A surface built mainly from helices leaves few backbone groups free for hydrogen bonding, so a binder must rely largely on side chains, covering the nonpolar ones without stranding their charged neighbors. This was the problem posed by a site on the sister chromatid cohesion protein Pds5-like from Mesangiospermae, represented here by what may be a single domain. All structures were computed, and each change in binding reflects how a structure prediction model rated the variant's interface, with nothing measured.

Target sequence: MSSSEQELEEQLKETGNSLLNTPSATDELLKLLDDANDLLDNVEQGPPRSMQDALLPLMKALISNELLRHSDVDVKLSVASCLTQITRITAPDAPYDDERMKV

Starting nanobody (VHH) sequence: EVQLQESGGGLVQAGGSLRLSCAASGSISGYDLLGWYRQAPGKQREVVAVITSEGLTIYVDSVKGRFTISRDNAKNTVYLQMNSLKPEDTAVYYCNVLRLGNFGAREWGKGTLVTVSS

Co-folded model of the target and the binder:
């Protein structure tokens, strides 16, 4: 594991933990969600166990009532964007290409 | 839990259009995120478009303005209208549904092949 991967894991944990303590100011919350989206862009599909563990606080925060039921539409969109990325990251690798092309 | 079946793929000339459908075996109204992903041979699966239960849509930049995701809860179907198709859109397209609060409740279809020729 490279030092850049360790830094990414630390940043993901920190951002996830900050979102678990949801800021009351909407602009601060949007900044954290934007940071989360940027970090998630750097996570490849099917990550190693240490990266999976680093994602857990963020995943827990994103499904909390504070974020899921937030009244601000930009917050809702940012949460959906993060969850979309997590769906990509945690999707099982597609089976072999031949299986994926069968009917 | 539901089973998903994609359809509407095929061979089309660049600049053409296709409409993909994802039929679910049961109600999709209980899922919070519905989406289309694609995977070109030898590449990673990528997001194409997502629609939330509230109707908010998210598109990858490369398809904005060309693709439209929609849902019809009465027919338990998710659609992807693909216009102005380009060869780089060639991929197997998968639909996905996700219920928040239970991450293990994700469902994927088997995929439908879209081939765009120049």
């Amino acid at each position: 594991m490279s030092s850049s991967e360790q830094e990414l894991e630390e940043q993901l944990k920190e951002t996830g933990n900050s979102l678990l303590n949801t800021p009351s100011a909407t602009d601060e919350l949007l900044k954290l969600l934007d940071d989360a989206n940027d970090l998630l862009d750097n996570v490849e599909q099917g990550p190693p166990r240490s990266m999976q563990d680093a994602l857990l606080p963020l995943m827990k925060a994103l499904i909390s009532n504070e974020l899921l039921r937030h009244s601000d539409v930009d917050v809702k969109l940012s949460v959906a964007s993060c969850l979309t990325q997590i769906t990509r990251i945690t999707a099982p690798d597609a089976p072999y290409d031949d299986e994926r092309m069968k009917v | 839990e539901v089973q998903l079946q994609e359809s509407g793929g095929g061979l089309v000339q660049a600049g053409g259009s296709l409409r993909l459908s994802c039929a679910a075996s049961g109600s999709i109204s209980g899922y919070d995120l519905l989406g289309w992903y694609r995977q070109a041979p030898g590449k990673q699966r990528e997001v194409v478009a997502v629609i939330t239960s509230e109707g908010l849509t998210i598109y990858v930049d490369s398809v904005k303005g060309r693709f439209t995701i929609s849902r019809d809860n009465a027919k338990n179907t998710v659609y992807l209208q693909m216009n102005s198709l380009k060869p780089e859109d060639t991929a197997v397209y998968y639909c996905n549904v996700l219920r928040l609060g239970n991450f293990g409740a994700r469902e994927w279809g088997k995929g439908t092949l879209v081939t765009v020729s120049s």

Residues were numbered sequentially along each chain, without an antibody numbering scheme. Every substitution was made in the nanobody, on the best design so far, here called the template. At the start, CDR2 lay along target residues V73 to T84, framework residues Y37, V47 and W108 covered the stretch from target T84 to A91, and CDR3 reached toward target M59, L68 and L83.

The first variant, G101->L in CDR3, was predicted to be harmless. The glycine had only grazed target I63, whereas the leucine rested against target K60 in a different binding pose. The added contact brought no net benefit, and the template was kept.

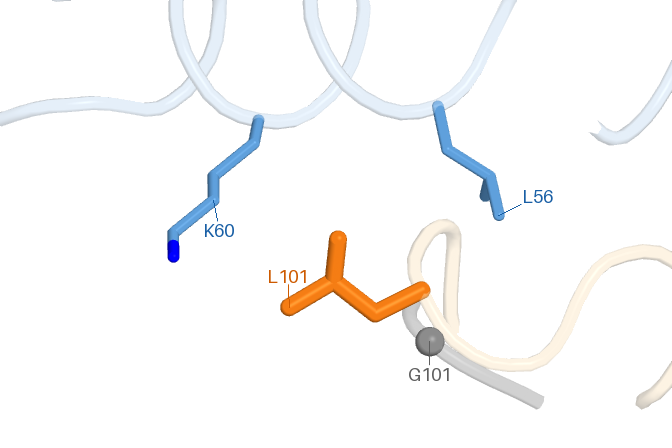
G101->L beside target L56 and K60, with the old binder laid onto the new pose, the old side chain gray, the new one orange and target residues blue. The close-ups each come from a single predicted structure, whose polar contacts are dashed; some don't hold up in repeat predictions, and the text doesn't count them.

Combining L56->F in CDR2 with L98->K and L100->I in CDR3 gave a predicted loss. In the template, binder L56 had lain against target V73 and K76, L98 had brushed target T87, and L100 had met target L68 and L83. The variant could not be placed reliably, so neither the altered shapes nor the added charge could be singled out as the cause.

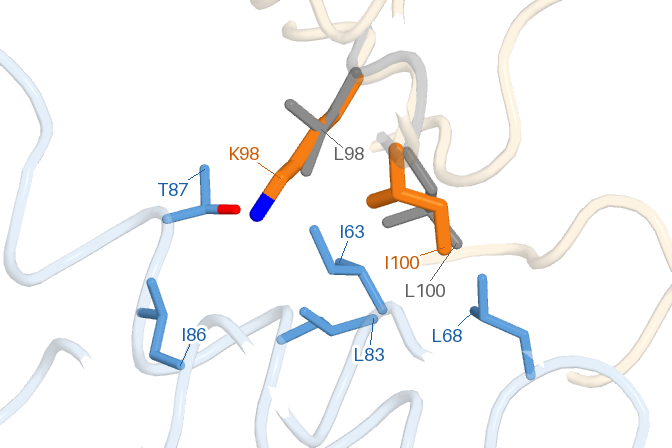
L100->I and L98->K near target I63, L68, L83 and T87, with the variant laid onto the template's pose.

A set of CDR3 substitutions, L100->S, G101->A and R106->K, scored below the template. Serine removed most of the nonpolar surface that had faced target L68 and L83, and alanine replaced the flexible glycine near target I63. Lysine kept the charge of R106 but lacked the guanidinium group, and that arginine had hydrogen-bonded to target T87 and T90. With the pose uncertain, these effects could not be separated.

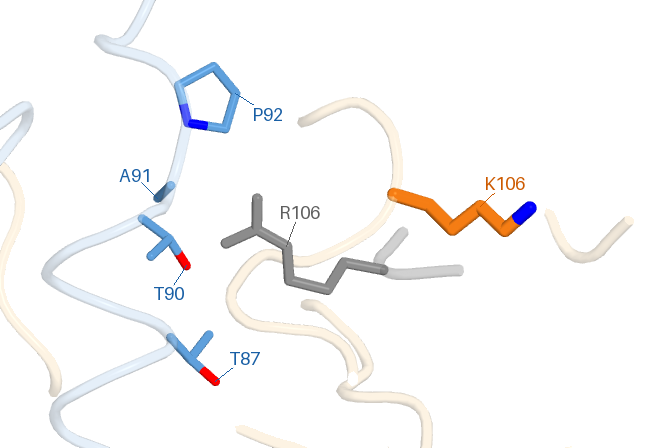
R106->K near target T87, T90, A91 and P92, with the variant laid onto the template's pose.

I58->S in CDR2 scored level with the template and was not retained. The isoleucine had covered target L77, A80 and S81. In a shifted pose, the serine stayed against target A80 and hydrogen-bonded to its backbone and to target T84, while binder Y37 lost its bond to the T84 backbone. New polar contacts may have roughly repaid those given up.

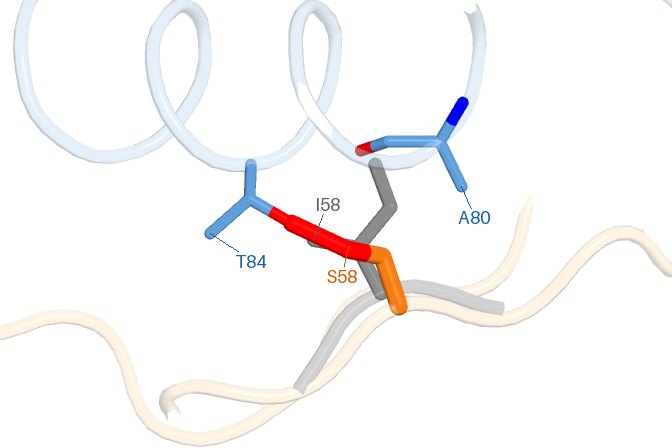
I58->S beside target A80 and T84, with the old binder laid onto the new pose.

At the same position, I58->K was computed to be unfavorable, and no dependable pose emerged. A long, charged side chain may have been hard to accommodate where isoleucine had sat close against target L77, A80 and S81.

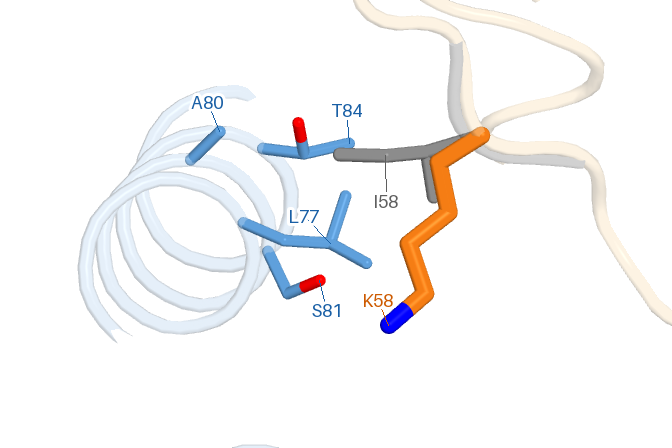
I58->K near target L77, A80, S81 and T84, with the variant laid onto the template's pose.

L56->W was predicted to be harmful. The binder's leucine had fitted against target V73 and K76, whose side chain is nonpolar up to its charged tip. The much larger indole may not have suited that space, although the model offered no clear arrangement in which to check this.

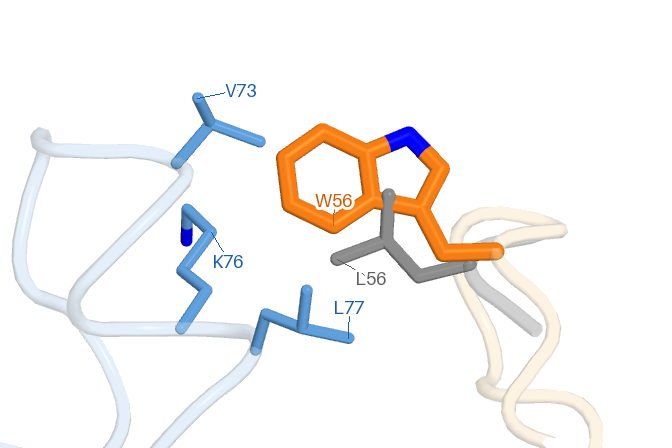
L56->W near target V73, K76 and L77, with the variant laid onto the template's pose.

For I58->M the result was a predicted loss, with the binder's placement unresolved. Methionine preserved nonpolar character but is longer and more flexible than isoleucine. Hydrophobicity alone therefore seemed insufficient opposite target L77, A80 and S81.

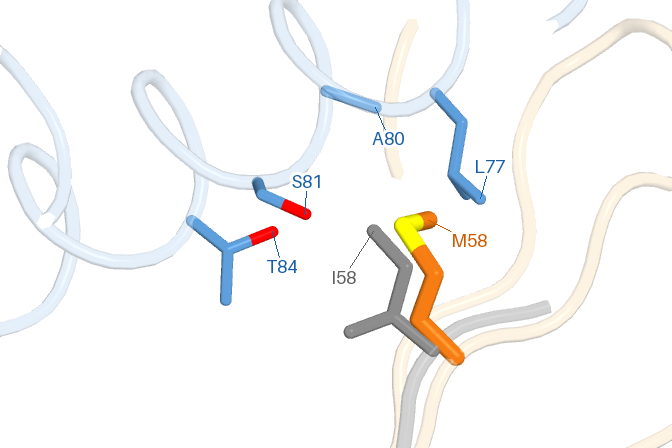
I58->M near target L77, A80, S81 and T84, with the variant laid onto the template's pose.

L100->P scored below the template, and its pose could not be trusted. Proline has less reach than the leucine that had touched target L68 and L83, and it restricts the backbone. Either property might have prevented CDR3 from covering that patch.

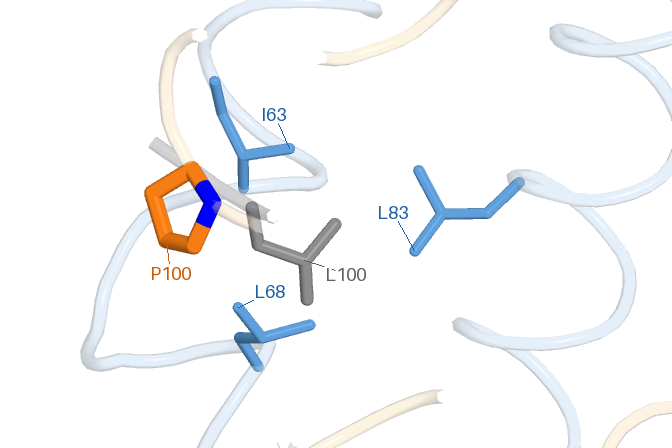
L100->P near target I63, L68 and L83.

L100->Y produced a large predicted gain and became the template. The tyrosine met the same target residues, L68 and L83, but its broad ring probably covered them more fully. Elsewhere, binder L33 reached target T84, and framework P41 and Q44 engaged target M101 and the backbone of target Q45, respectively. Binder Y37 gave up its hydrogen bond to the target T84 backbone, which was thus apparently dispensable.

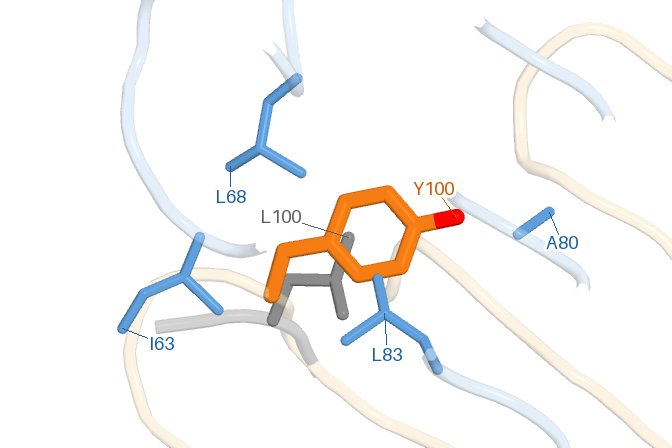
L100->Y beside target I63, L68, A80 and L83.

On this template, I58->T scored far below its parent. The isoleucine had contacted target A80 and S81, while the threonine touched A80 and hydrogen-bonded to target T84. The pose shifted, drawing binder L33 off target T84 and binder Y37 off target T84 and R88. Serine had formed a similar bond without penalty on the earlier template, so polarity alone did not explain the outcome, and the branched shape or the different background may have mattered.

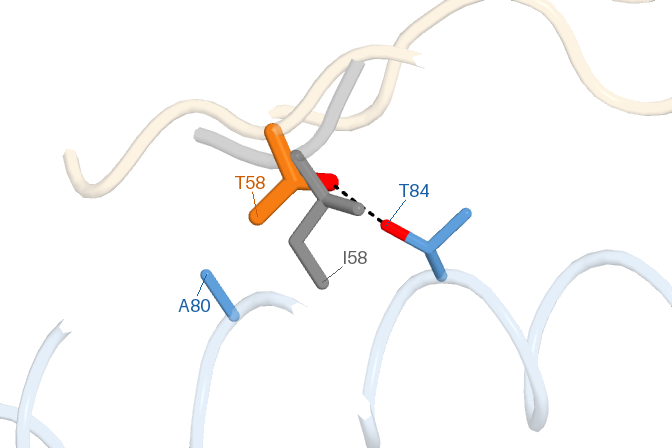
I58->T beside target A80 and T84, with the old binder laid onto the new pose.

L33->I in CDR1 was computed to be strongly unfavorable. Leucine had spanned target L83 and T84, but isoleucine retained only L83. As the binder moved, its framework lost contacts with target Q45, R88 and A91. Branching closer to the backbone may have changed how the whole binder sat on the helix.

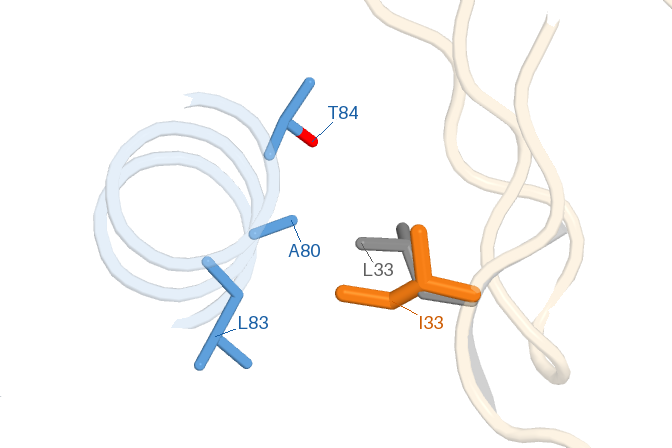
L33->I beside target A80, L83 and T84.

When L33->I was accompanied by G104->A and R106->Q in CDR3, the variant scored above the template and replaced it. I33 now lay against target A80 and L83, where leucine had met L83 and T84. Position 104 made no lasting contact before or after, and Q106 only skimmed target T87 and T90, giving up the arginine's hydrogen bond to T90. The contacts did not explain the gain, but the effect of I33 evidently depended on one or both CDR3 substitutions.

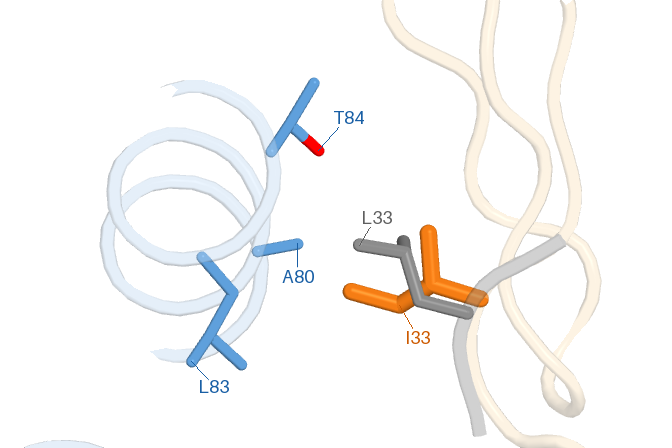
L33->I, as part of the combined variant, beside target A80, L83 and T84.

G101->S left the prediction essentially unchanged and was set aside. The glycine had lightly touched target I63 and L68, whereas serine found no consistent partner, and binder F103 came away from target M59 and L83. Together with the leucine result, this suggested that position 101 contributed little.

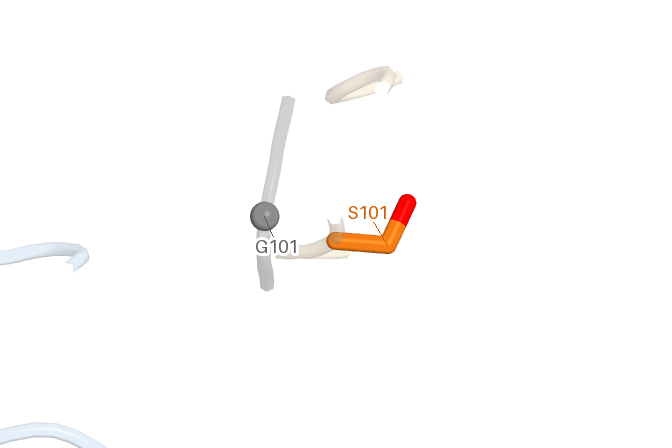
G101->S, with the old binder laid onto the new pose and no target residue near enough to be drawn.

The reversion Q106->R brought a large predicted loss. Glutamine had been in slight contact with target T87 and T90, and the restored arginine merely grazed target A91 and P92 without recovering its hydrogen bond. In the shifted pose, binder R45 and W108 both lost target P92. This isolated glutamine as important alongside I33 and A104, perhaps because a shorter, neutral side chain let the framework settle against the target's loop.

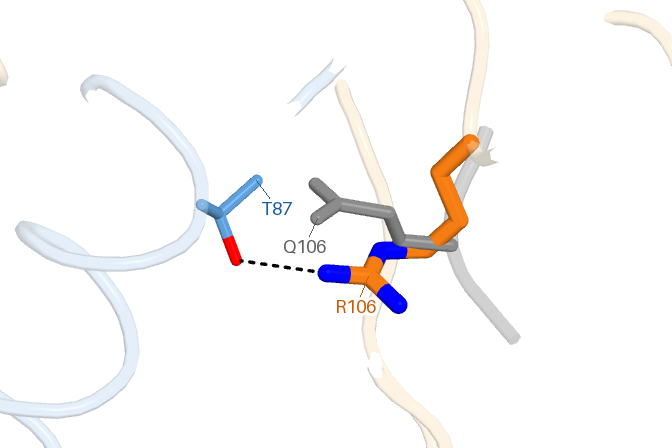
Q106->R near target T87, with the old binder laid onto the new pose.

L98->T was predicted to be helpful and was carried forward. The leucine had been marginally in contact with target L83 and T87, and the threonine only with T87. The pose adjusted so that binder D32 formed a salt bridge with target R69 and Y100 extended to target I63, while binder F103 left target M59, L83 and I86. The benefit was probably indirect, with the smaller residue allowing CDR1 and CDR3 to seat differently.

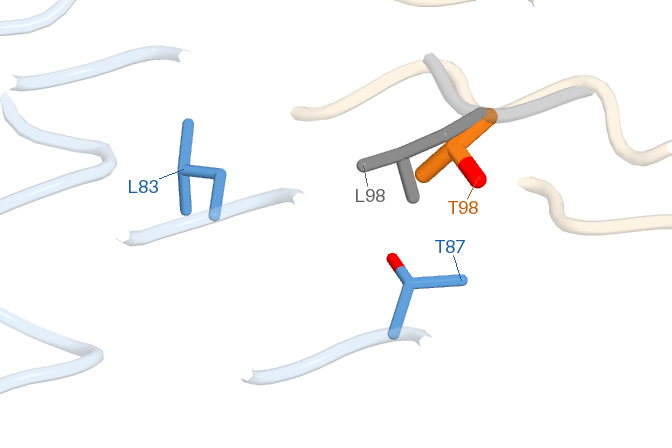
L98->T beside target L83 and T87.

Y100->W was computed to be neutral, so tyrosine was retained. Tryptophan covered the same target residues, I63, L68 and L83. The patch appeared to accept either large ring, with nothing more to gain from the extra bulk.

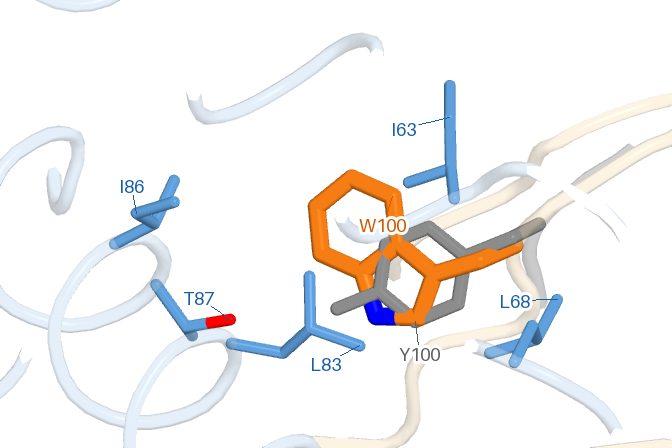
Y100->W beside target I63, L68, L83, I86 and T87.

Together, D32->L in CDR1, L56->I and Y100->F were predicted to be very harmful. L32 exchanged the salt bridge with target R69 for nonpolar contact with target L68 and L83. I56 kept target K76 and L77 but lost V73, and F100 kept target I63 and L83 while trading L68 for M59. The pose shifted, and new hydrogen bonds from binder Q106 to target T87 and T90 did not compensate. Losing the charge pair was a plausible cause, but no substitution was tested alone.

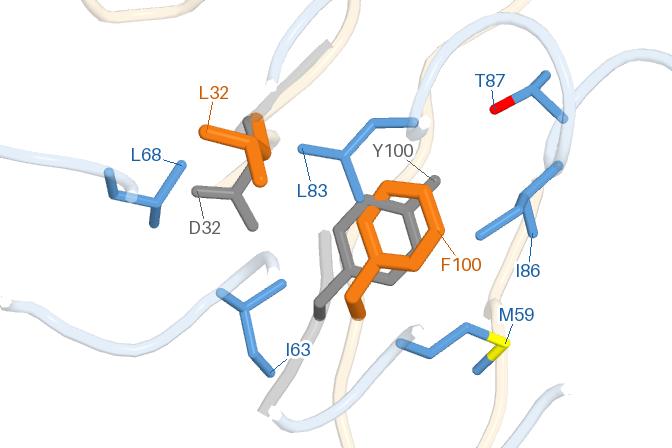
Y100->F and D32->L near target M59, I63, L68 and L83, with the old binder laid onto the new pose.

The best design overall was therefore the template carrying L33->I, L98->T, L100->Y, G104->A and R106->Q. It scored far above the starting nanobody, and its interface was predicted with confidence.

Final nanobody sequence: EVQLQESGGGLVQAGGSLRLSCAASGSISGYDILGWYRQAPGKQREVVAVITSEGLTIYVDSVKGRFTISRDNAKNTVYLQMNSLKPEDTAVYYCNVTRYGNFAAQEWGKGTLVTVSS

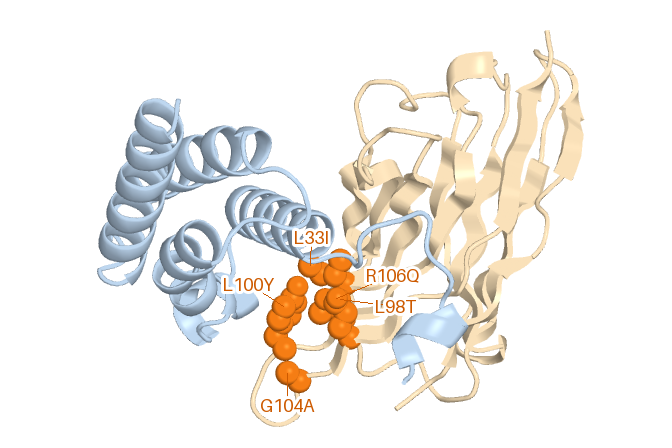
The final complex, with the target pale blue, the binder pale orange and side chains that differ from the start shown as orange spheres.

For this target, the predictions favored a large aromatic residue, tyrosine or tryptophan, at binder position 100 over the nonpolar patch of target I63, L68 and L83. Along the adjoining helix surface they favored medium-sized aliphatic residues, with binder I33 on target A80 and L83, binder L56 on target V73, K76 and L77, and binder I58 on target L77, A80 and S81. Framework Y37, V47 and W108 covered the target from T84 to P92, framework Q44 and R45 held target Q45, and acidic binder D32 and E54 paired with target R69 and K76. None of these framework or acidic residues was varied alone. Near target T87, the model preferred the modest, neutral side chains of T98 and Q106.

The predictions argued against proline at binder position 100, tryptophan at 56, and lysine, methionine or threonine at 58, although serine was tolerated there on the starting template. They also disfavored pairing I33 with R106, a reminder that a substitution's predicted value depended on the rest of the binder as well as on the residues it touched.